Reshaping a nanobody's interface with UPF0102 protein E1294_51640

The starting design is a nanobody that sits across a helix and nearby strands of its target, UPF0102 protein E1294_51640 from Nonomuraea. All structures here are computer models, and the effects on binding are predicted from them rather than measured.

Target sequence: MPANKRLDLGRQGEQLAVTYLEAQGMKVIERNWRCRHGEIDVIAEEGPSLIVVEVKTRSATSHGTALEGVSRAKLARLHMLAAKWLATQQRTFDTVRVDVIALERFAGDFALRHIRGAI

Starting nanobody: DVQLVESGGGLVQAGGSLRLSCAASGFTFSNYGMYWGRQAPGKGREWVSGIDWDGSLRAYASSVKGRFTISRDNAKNTLYLQMNNLKPEDTALYYCARQRDDGVFGGPAYWGQGTQVTVSS

Computed backbone of the complex, before any changes:
Amino acid sequence: MPANKRLDLGRQGEQLAVTYLEAQGMKVIERNWRCRHGEIDVIAEEGPSLIVVEVKTRSATSHGTALEGVSRAKLARLHMLAAKWLATQQRTFDTVRVDVIALERFAGDFALRHIRGAI
Amino acid sequence: DVQLVESGGGLVQAGGSLRLSCAASGFTFSNYGMYWGRQAPGKGREWVSGIDWDGSLRAYASSVKGRFTISRDNAKNTLYLQMNNLKPEDTALYYCARQRDDGVFGGPAYWGQGTQVTVSS
């Protein structure tokens, strides 16, 4: 079933990010997980590691790059949210890592960068 | 059975162009997103470009954006990669792959055998 034809920019970016993560061999566990403290865009597994993924999407006509919207405070918040998600699970992981996938749209196309271990 | 057969690879000088094709069969091609990956000797697999089921969303690794163009022809069940301004670092085995079904984690991944692209300086 075609799922992404009429999605807004952020949802288009998330769809592409999930496809990319799976192509890298990661297992996507959950998307758009929410709790009262915030939201995680994508939760994935790479071997023994839990990967919390922030997806930032923007058009070429916006100020700055997609990465400029990911602060140290946001990254710290994502680590806290990862701990809260783990508290709902019955499994463990050796490490927790926060990654950023930046998508920038130019004339209908996206350029994708993957920042492993953003701090 | 799902089959993906790549073609169009070869030896080309830096600055040159190649057009890769991926013939798909055994599934409803127009229902699935597709992507190109590559693997250079001694390196892991690298995602290159992806395209959604109707071709309206396309994405590229930043290292190839502006040089490579992904496209599809759903009437011919064929995925394409136009590669321009090739560089020696683009040397790799290129394979096409079908996006996995939504919600099926650990399900089979489908990709072809690949077509070799070698870029000489």

Numbering runs sequentially along each chain, not by an antibody scheme, and every swap is in the binder. The binder's R58, Y60 and S62 make backbone hydrogen bonds to the target strand carrying F110 and L112, and R58 adds a salt bridge to target D109. Binder Y35, W47, L57, A59 and Q99 rest on the target helix between Q12 and Q24. In CDR3, F105 lies against target K27, V28 and I29. This is the first working design.

Step 1 makes the CDR2 swaps L57R and R58Y, which are predicted to destabilize the complex strongly. Beforehand, L57 touches target Q12 and R58 pairs with target D109. Tyrosine cannot supply that positive charge, and an arginine one position earlier apparently does not compensate. The variant has no reliable pose, so this is an inference from the old contacts.

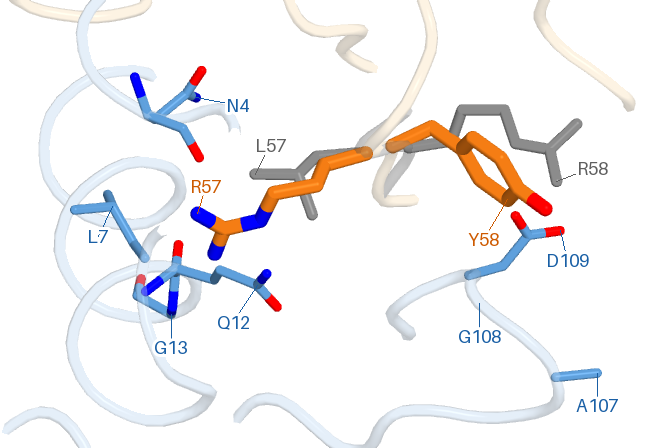
L57R and R58Y laid onto the earlier pose near target Q12 and D109, with old side chains gray, new ones orange and target residues blue. Dashes in these pictures mark polar contacts in a single prediction; only those that persist from model to model count as bonds in the text.

Step 2 tries W53A with R58N and is predicted to destabilize the complex. Alanine removes the ring that rests on target P2, while asparagine is neutral and shorter than the arginine reaching target D109. Either loss could matter, and the new contacts are too uncertain to read.

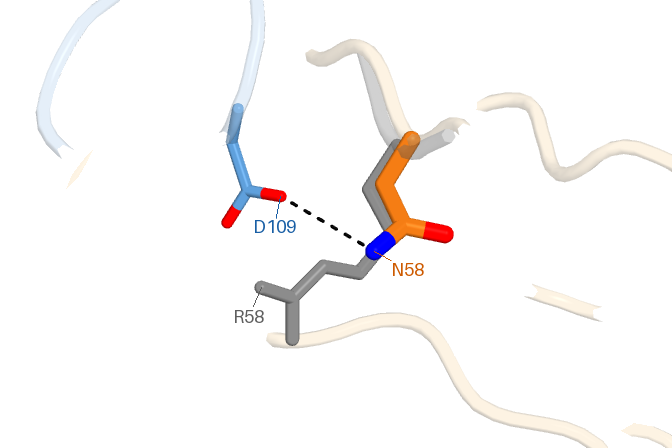
R58N beside target D109.

In step 3, R58F and Q99N bring a large predicted destabilization. Phenylalanine offers target D109 no charge partner, and shortening Q99 may break its hydrogen bond to target T19. Again the model gives no dependable placement.

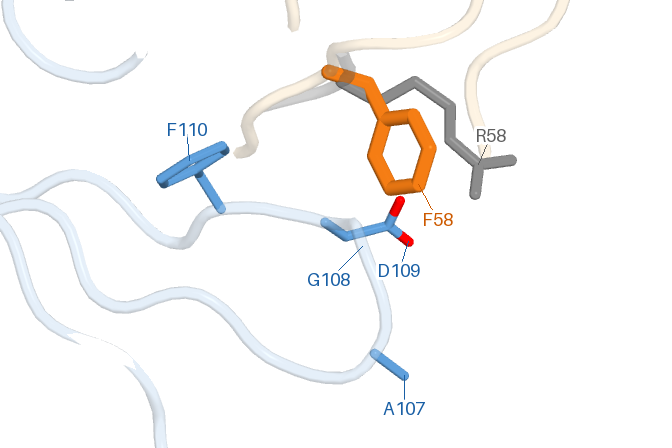
R58F laid onto the earlier pose, with target A107, G108, D109 and F110.

Step 4 combines L57V and R58S, and the complex is predicted to be less stable. Valine keeps the side chain next to target Q12 hydrophobic, but serine gives up the salt bridge to target D109. With the pose unresolved, their separate effects are unknown.

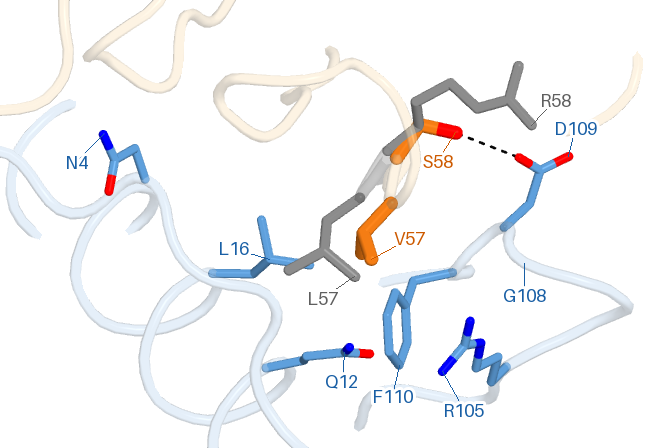
L57V and R58S among target Q12, L16, D109 and F110.

Step 5, R58N with A59Y, is predicted to be strongly destabilizing. A59 tucks against target L16 and F110, where a tyrosine may not fit, though there is no trustworthy pose to check. Every variant so far loses R58, which suggests that its charge pair matters, but each also carries a second swap. The starting sequence remains the working design.

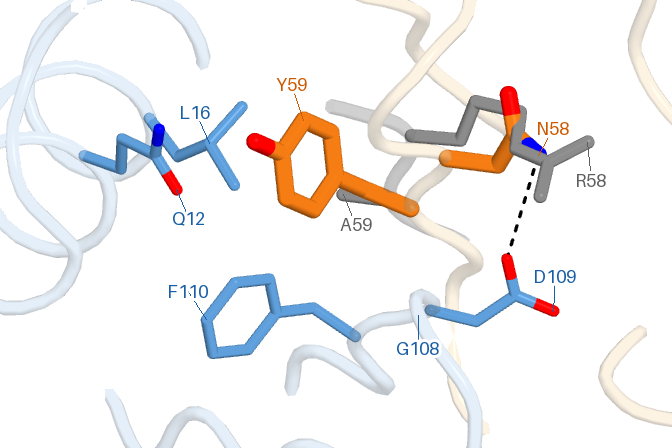
R58N and A59Y with target Q12, L16, D109 and F110.

Step 6 pairs D52N with L57V and is predicted to stabilize the complex greatly. D52 only grazes target N4, whereas N52 hydrogen-bonds to target Q12, and its amide can donate a hydrogen bond as a carboxylate cannot. V57 keeps the contact with target Q12 and adds target L9, L16 and F110, so the compact branched side chain may seat better between helix and strand. The binder also shifts, bringing R100 into a salt bridge with target E22. Neither swap can take sole credit, and both enter the working design.

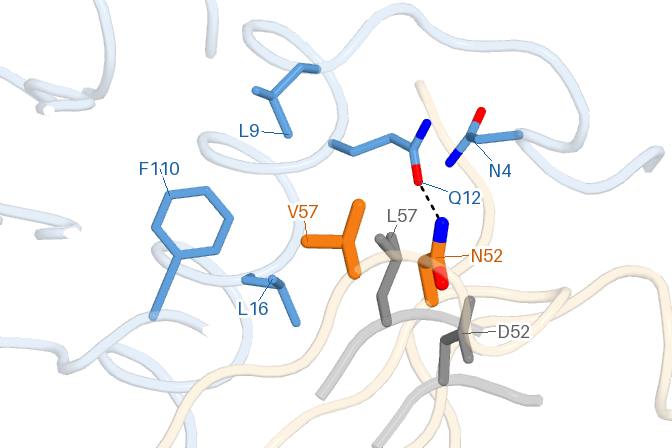
D52N and L57V with target N4, L9, Q12, L16 and F110.

Step 7 introduces Q99N and D101Y in CDR3, and predicted stability falls sharply. Q99 now lies against target Q15 and T19, but the shorter asparagine hardly reaches the latter. Position 101 has no lasting contact before or after. The binder moves and loses two salt bridges, R100 to target E22 and D102 to target R31, so the damage may come from displacing the loop. Both swaps are dropped.

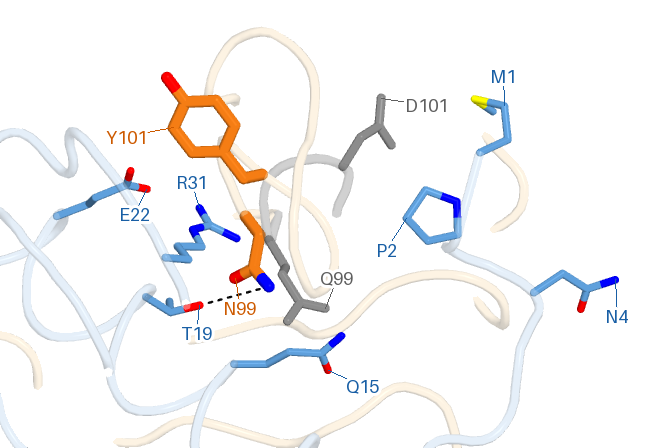
Q99N and D101Y with target Q15, T19, E22 and R31.

In step 8, G33Y and P108L are predicted to stabilize the complex by a wide margin. Glycine 33 in CDR1 makes no steady contact, while tyrosine spreads over target Q12, Q15 and L16, plausibly filling empty space along the helix. Position 108 has no regular contact in either form, although removing proline could reshape CDR3. That loop does change partners: V104 meets target R31, and F105 trades target I29 and E30 for target K27 and a backbone hydrogen bond to target V28. D102 loses its salt bridge. The tyrosine is the more visible explanation, but it is not tested alone, and both swaps join the working design.

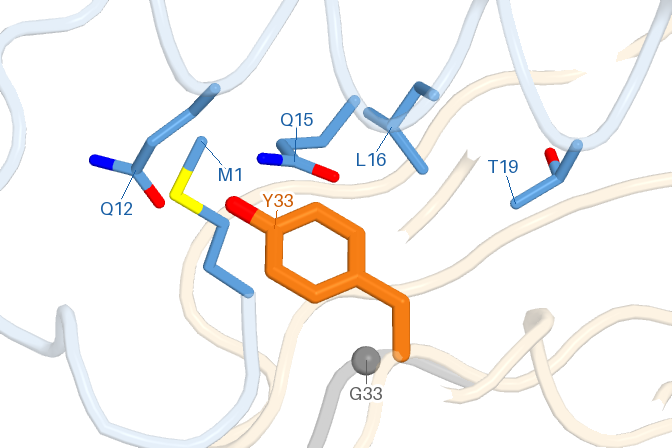
G33Y with target Q12, Q15, L16 and T19.

Step 9 makes V57G and R100K, which are predicted to destabilize the complex. Glycine gives up valine's hydrophobic contact with target L9 and F110. Lysine still touches target E22 and has a backbone hydrogen bond there, but the salt bridge is gone. Keeping a charge does not necessarily keep the geometry needed to pair it.

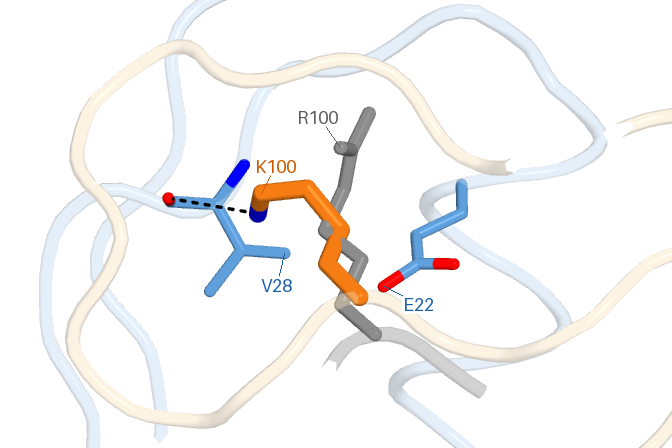
R100K with target E22 and V28.

For step 10, G50W and W53I, the prediction is a less stable complex. The new tryptophan presses on target L16 and T19, where glycine has almost no contact, and position 53 loses a faint touch on target Q12. The binder shifts, with Y33 leaving target L16 and R100 no longer nestled against target E22. The added bulk may win its contacts at the expense of existing ones.

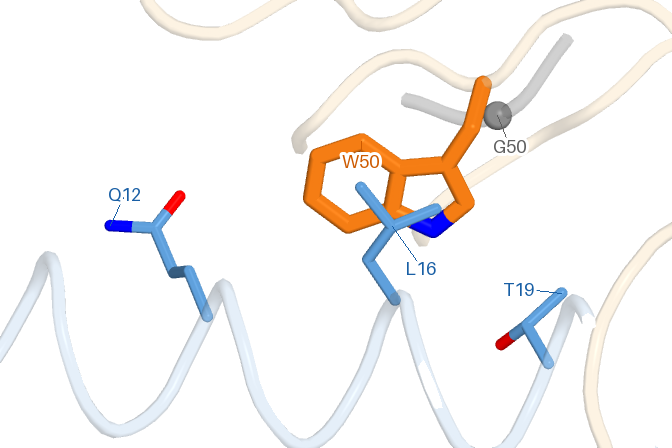
G50W with target Q12, L16 and T19.

Step 11 tries Y33S and V57A and is predicted to be destabilizing. Serine only skims the helix that tyrosine covers, and alanine touches target Q12 instead of target L9 and F110. As the pose moves, the hydrogen bonds from N52 to target Q12 and Q99 to target Q15 disappear. The larger side chains probably help hold these polar neighbors in place.

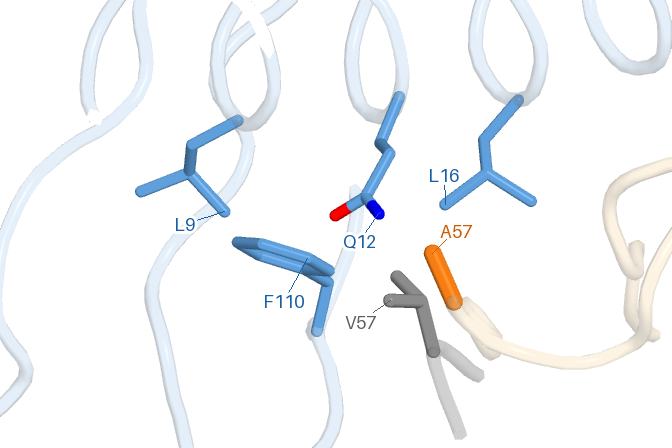
V57A with target L9, Q12, L16 and F110.

In step 12, S30D and G103Y leave predicted stability about the same. Position 30 has no persistent contact either way, and tyrosine 103 finds no partner where glycine brushes target V18, V28 and R31. V104 loses target R31 and F105 loses target K27 and V28, hinting that those contacts contribute little. The working design is unchanged.

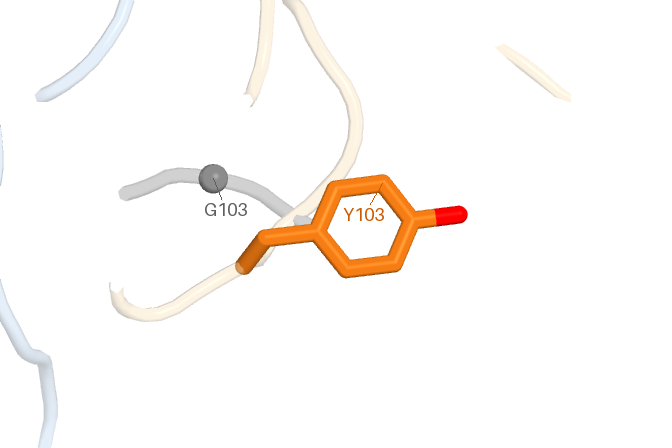
G103Y with the old binder laid onto the new pose and no target residue near enough to draw.

Step 13, V57Q with G103I, is predicted to destabilize the complex. Glutamine contacts target Q12 instead of target L9 and F110, and isoleucine just grazes target I29. The CDR3 contacts lost here also vanish without evident cost in step 12, so the likelier cause is a polar side chain at the hydrophobic site of V57.

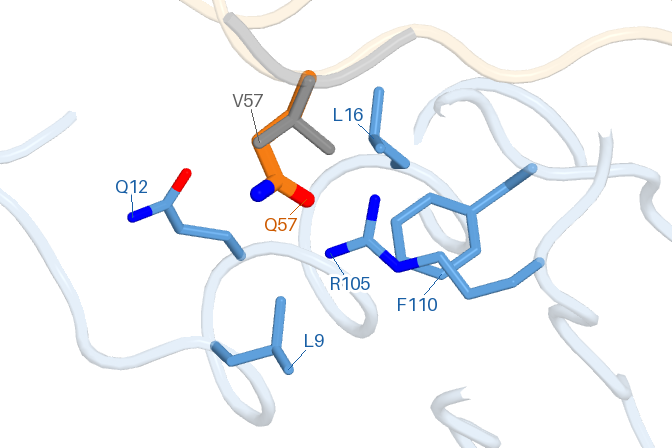
V57Q with target L9, Q12, L16 and F110.

Step 14 makes W53S and V104P, with no appreciable predicted effect. W53 by now only brushes target Q12, so serine has little to lose. Proline gives up valine's contacts with target I29 and R31, again suggesting a tolerant edge of the interface. Neither swap is kept.

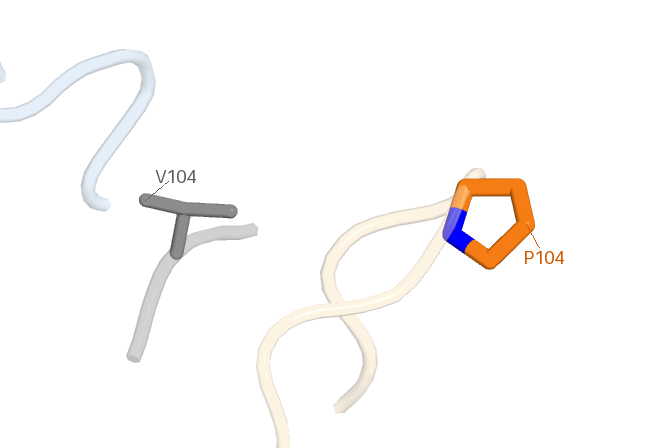
V104P with the old binder laid onto the new pose and no target residue within drawing range.

Step 15 combines W53S with Q99G and is predicted to be roughly neutral, so the working design stays. Glycine loses the hydrogen bond to target Q15 and scarcely touches target T19. Q99 thus looks dispensable in this design, which cautions against blaming steps 3 and 7 on its lost contacts alone.

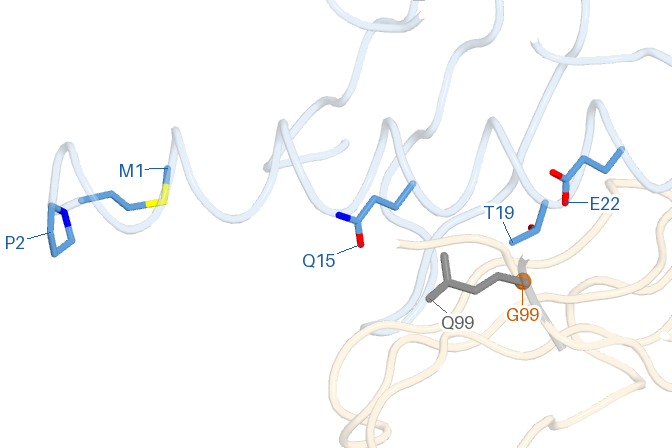
Q99G with target Q15, T19 and E22.

In step 16, V104A and F105L are predicted neither to stabilize nor to destabilize the complex noticeably. Alanine lets go of target I29 and R31. Leucine loses phenylalanine's contacts with target K27 and V28 and only skirts target I29 and E30. These hydrophobic loop residues seem to add less than their contacts suggest, and the swaps are not carried forward.

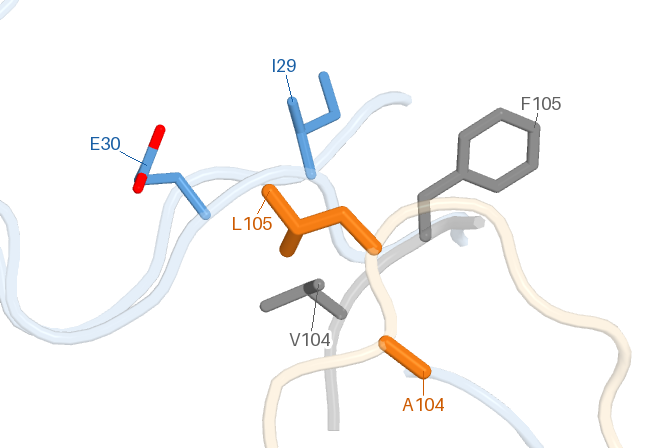
V104A and F105L near target I29 and E30, with the old binder laid onto the new pose.

Step 17 makes N52D and R100F and is predicted to destabilize the complex severely. Aspartate loses the hydrogen bond to target Q12 and puts a charge near the hydrophobic target L16. Phenylalanine stays against target E22, with a backbone hydrogen bond, but cannot form the salt bridge. Losing both polar links to the helix is a plausible cause, though their shares cannot be separated.

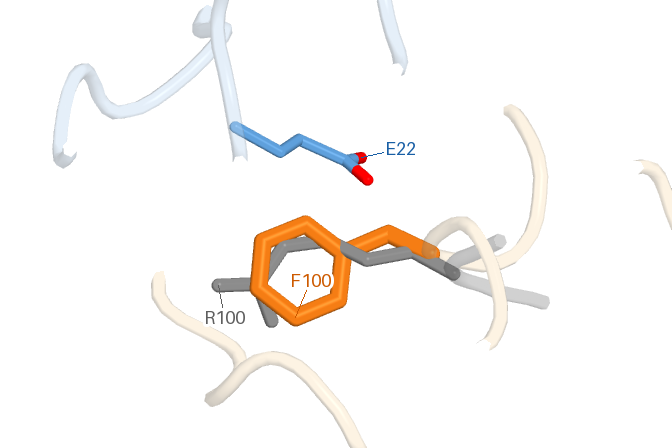
R100F beside target E22.

The best design overall is the one from step 8, carrying G33Y, D52N, L57V and P108L. Its interface is modelled with confidence, and its complex is predicted to be far more stable than the starting one.

Final sequence: DVQLVESGGGLVQAGGSLRLSCAASGFTFSNYYMYWGRQAPGKGREWVSGINWDGSVRAYASSVKGRFTISRDNAKNTLYLQMNNLKPEDTALYYCARQRDDGVFGGLAYWGQGTQVTVSS

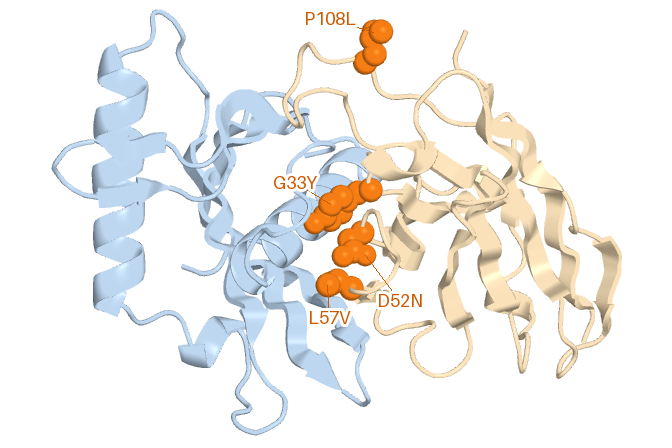
The whole final complex, with the target pale blue, the binder pale orange and side chains that differ from the start as orange spheres.

For this target, the predictions favor a binder that holds both the helix and the strand from D109 to L112. On the strand, that means backbone pairing through binder R58 and Y60, with the arginine facing target D109. Along the helix, they favor an aromatic residue at 33, a neutral amide at 52 for target Q12, and arginine at 100 for target E22. A compact hydrophobic valine at 57 suits target L9 and F110. Binder Y35 and W47 also cover the helix but are never varied, and the role of L108 is unresolved.

Because the swaps come in pairs, these assignments remain inferences. The predictions argue against replacing either arginine, returning a charge to 52, making 57 tiny or polar, or crowding 50 and 59 with large rings. Binder positions 30, 53 and 103 to 105 appear more forgiving.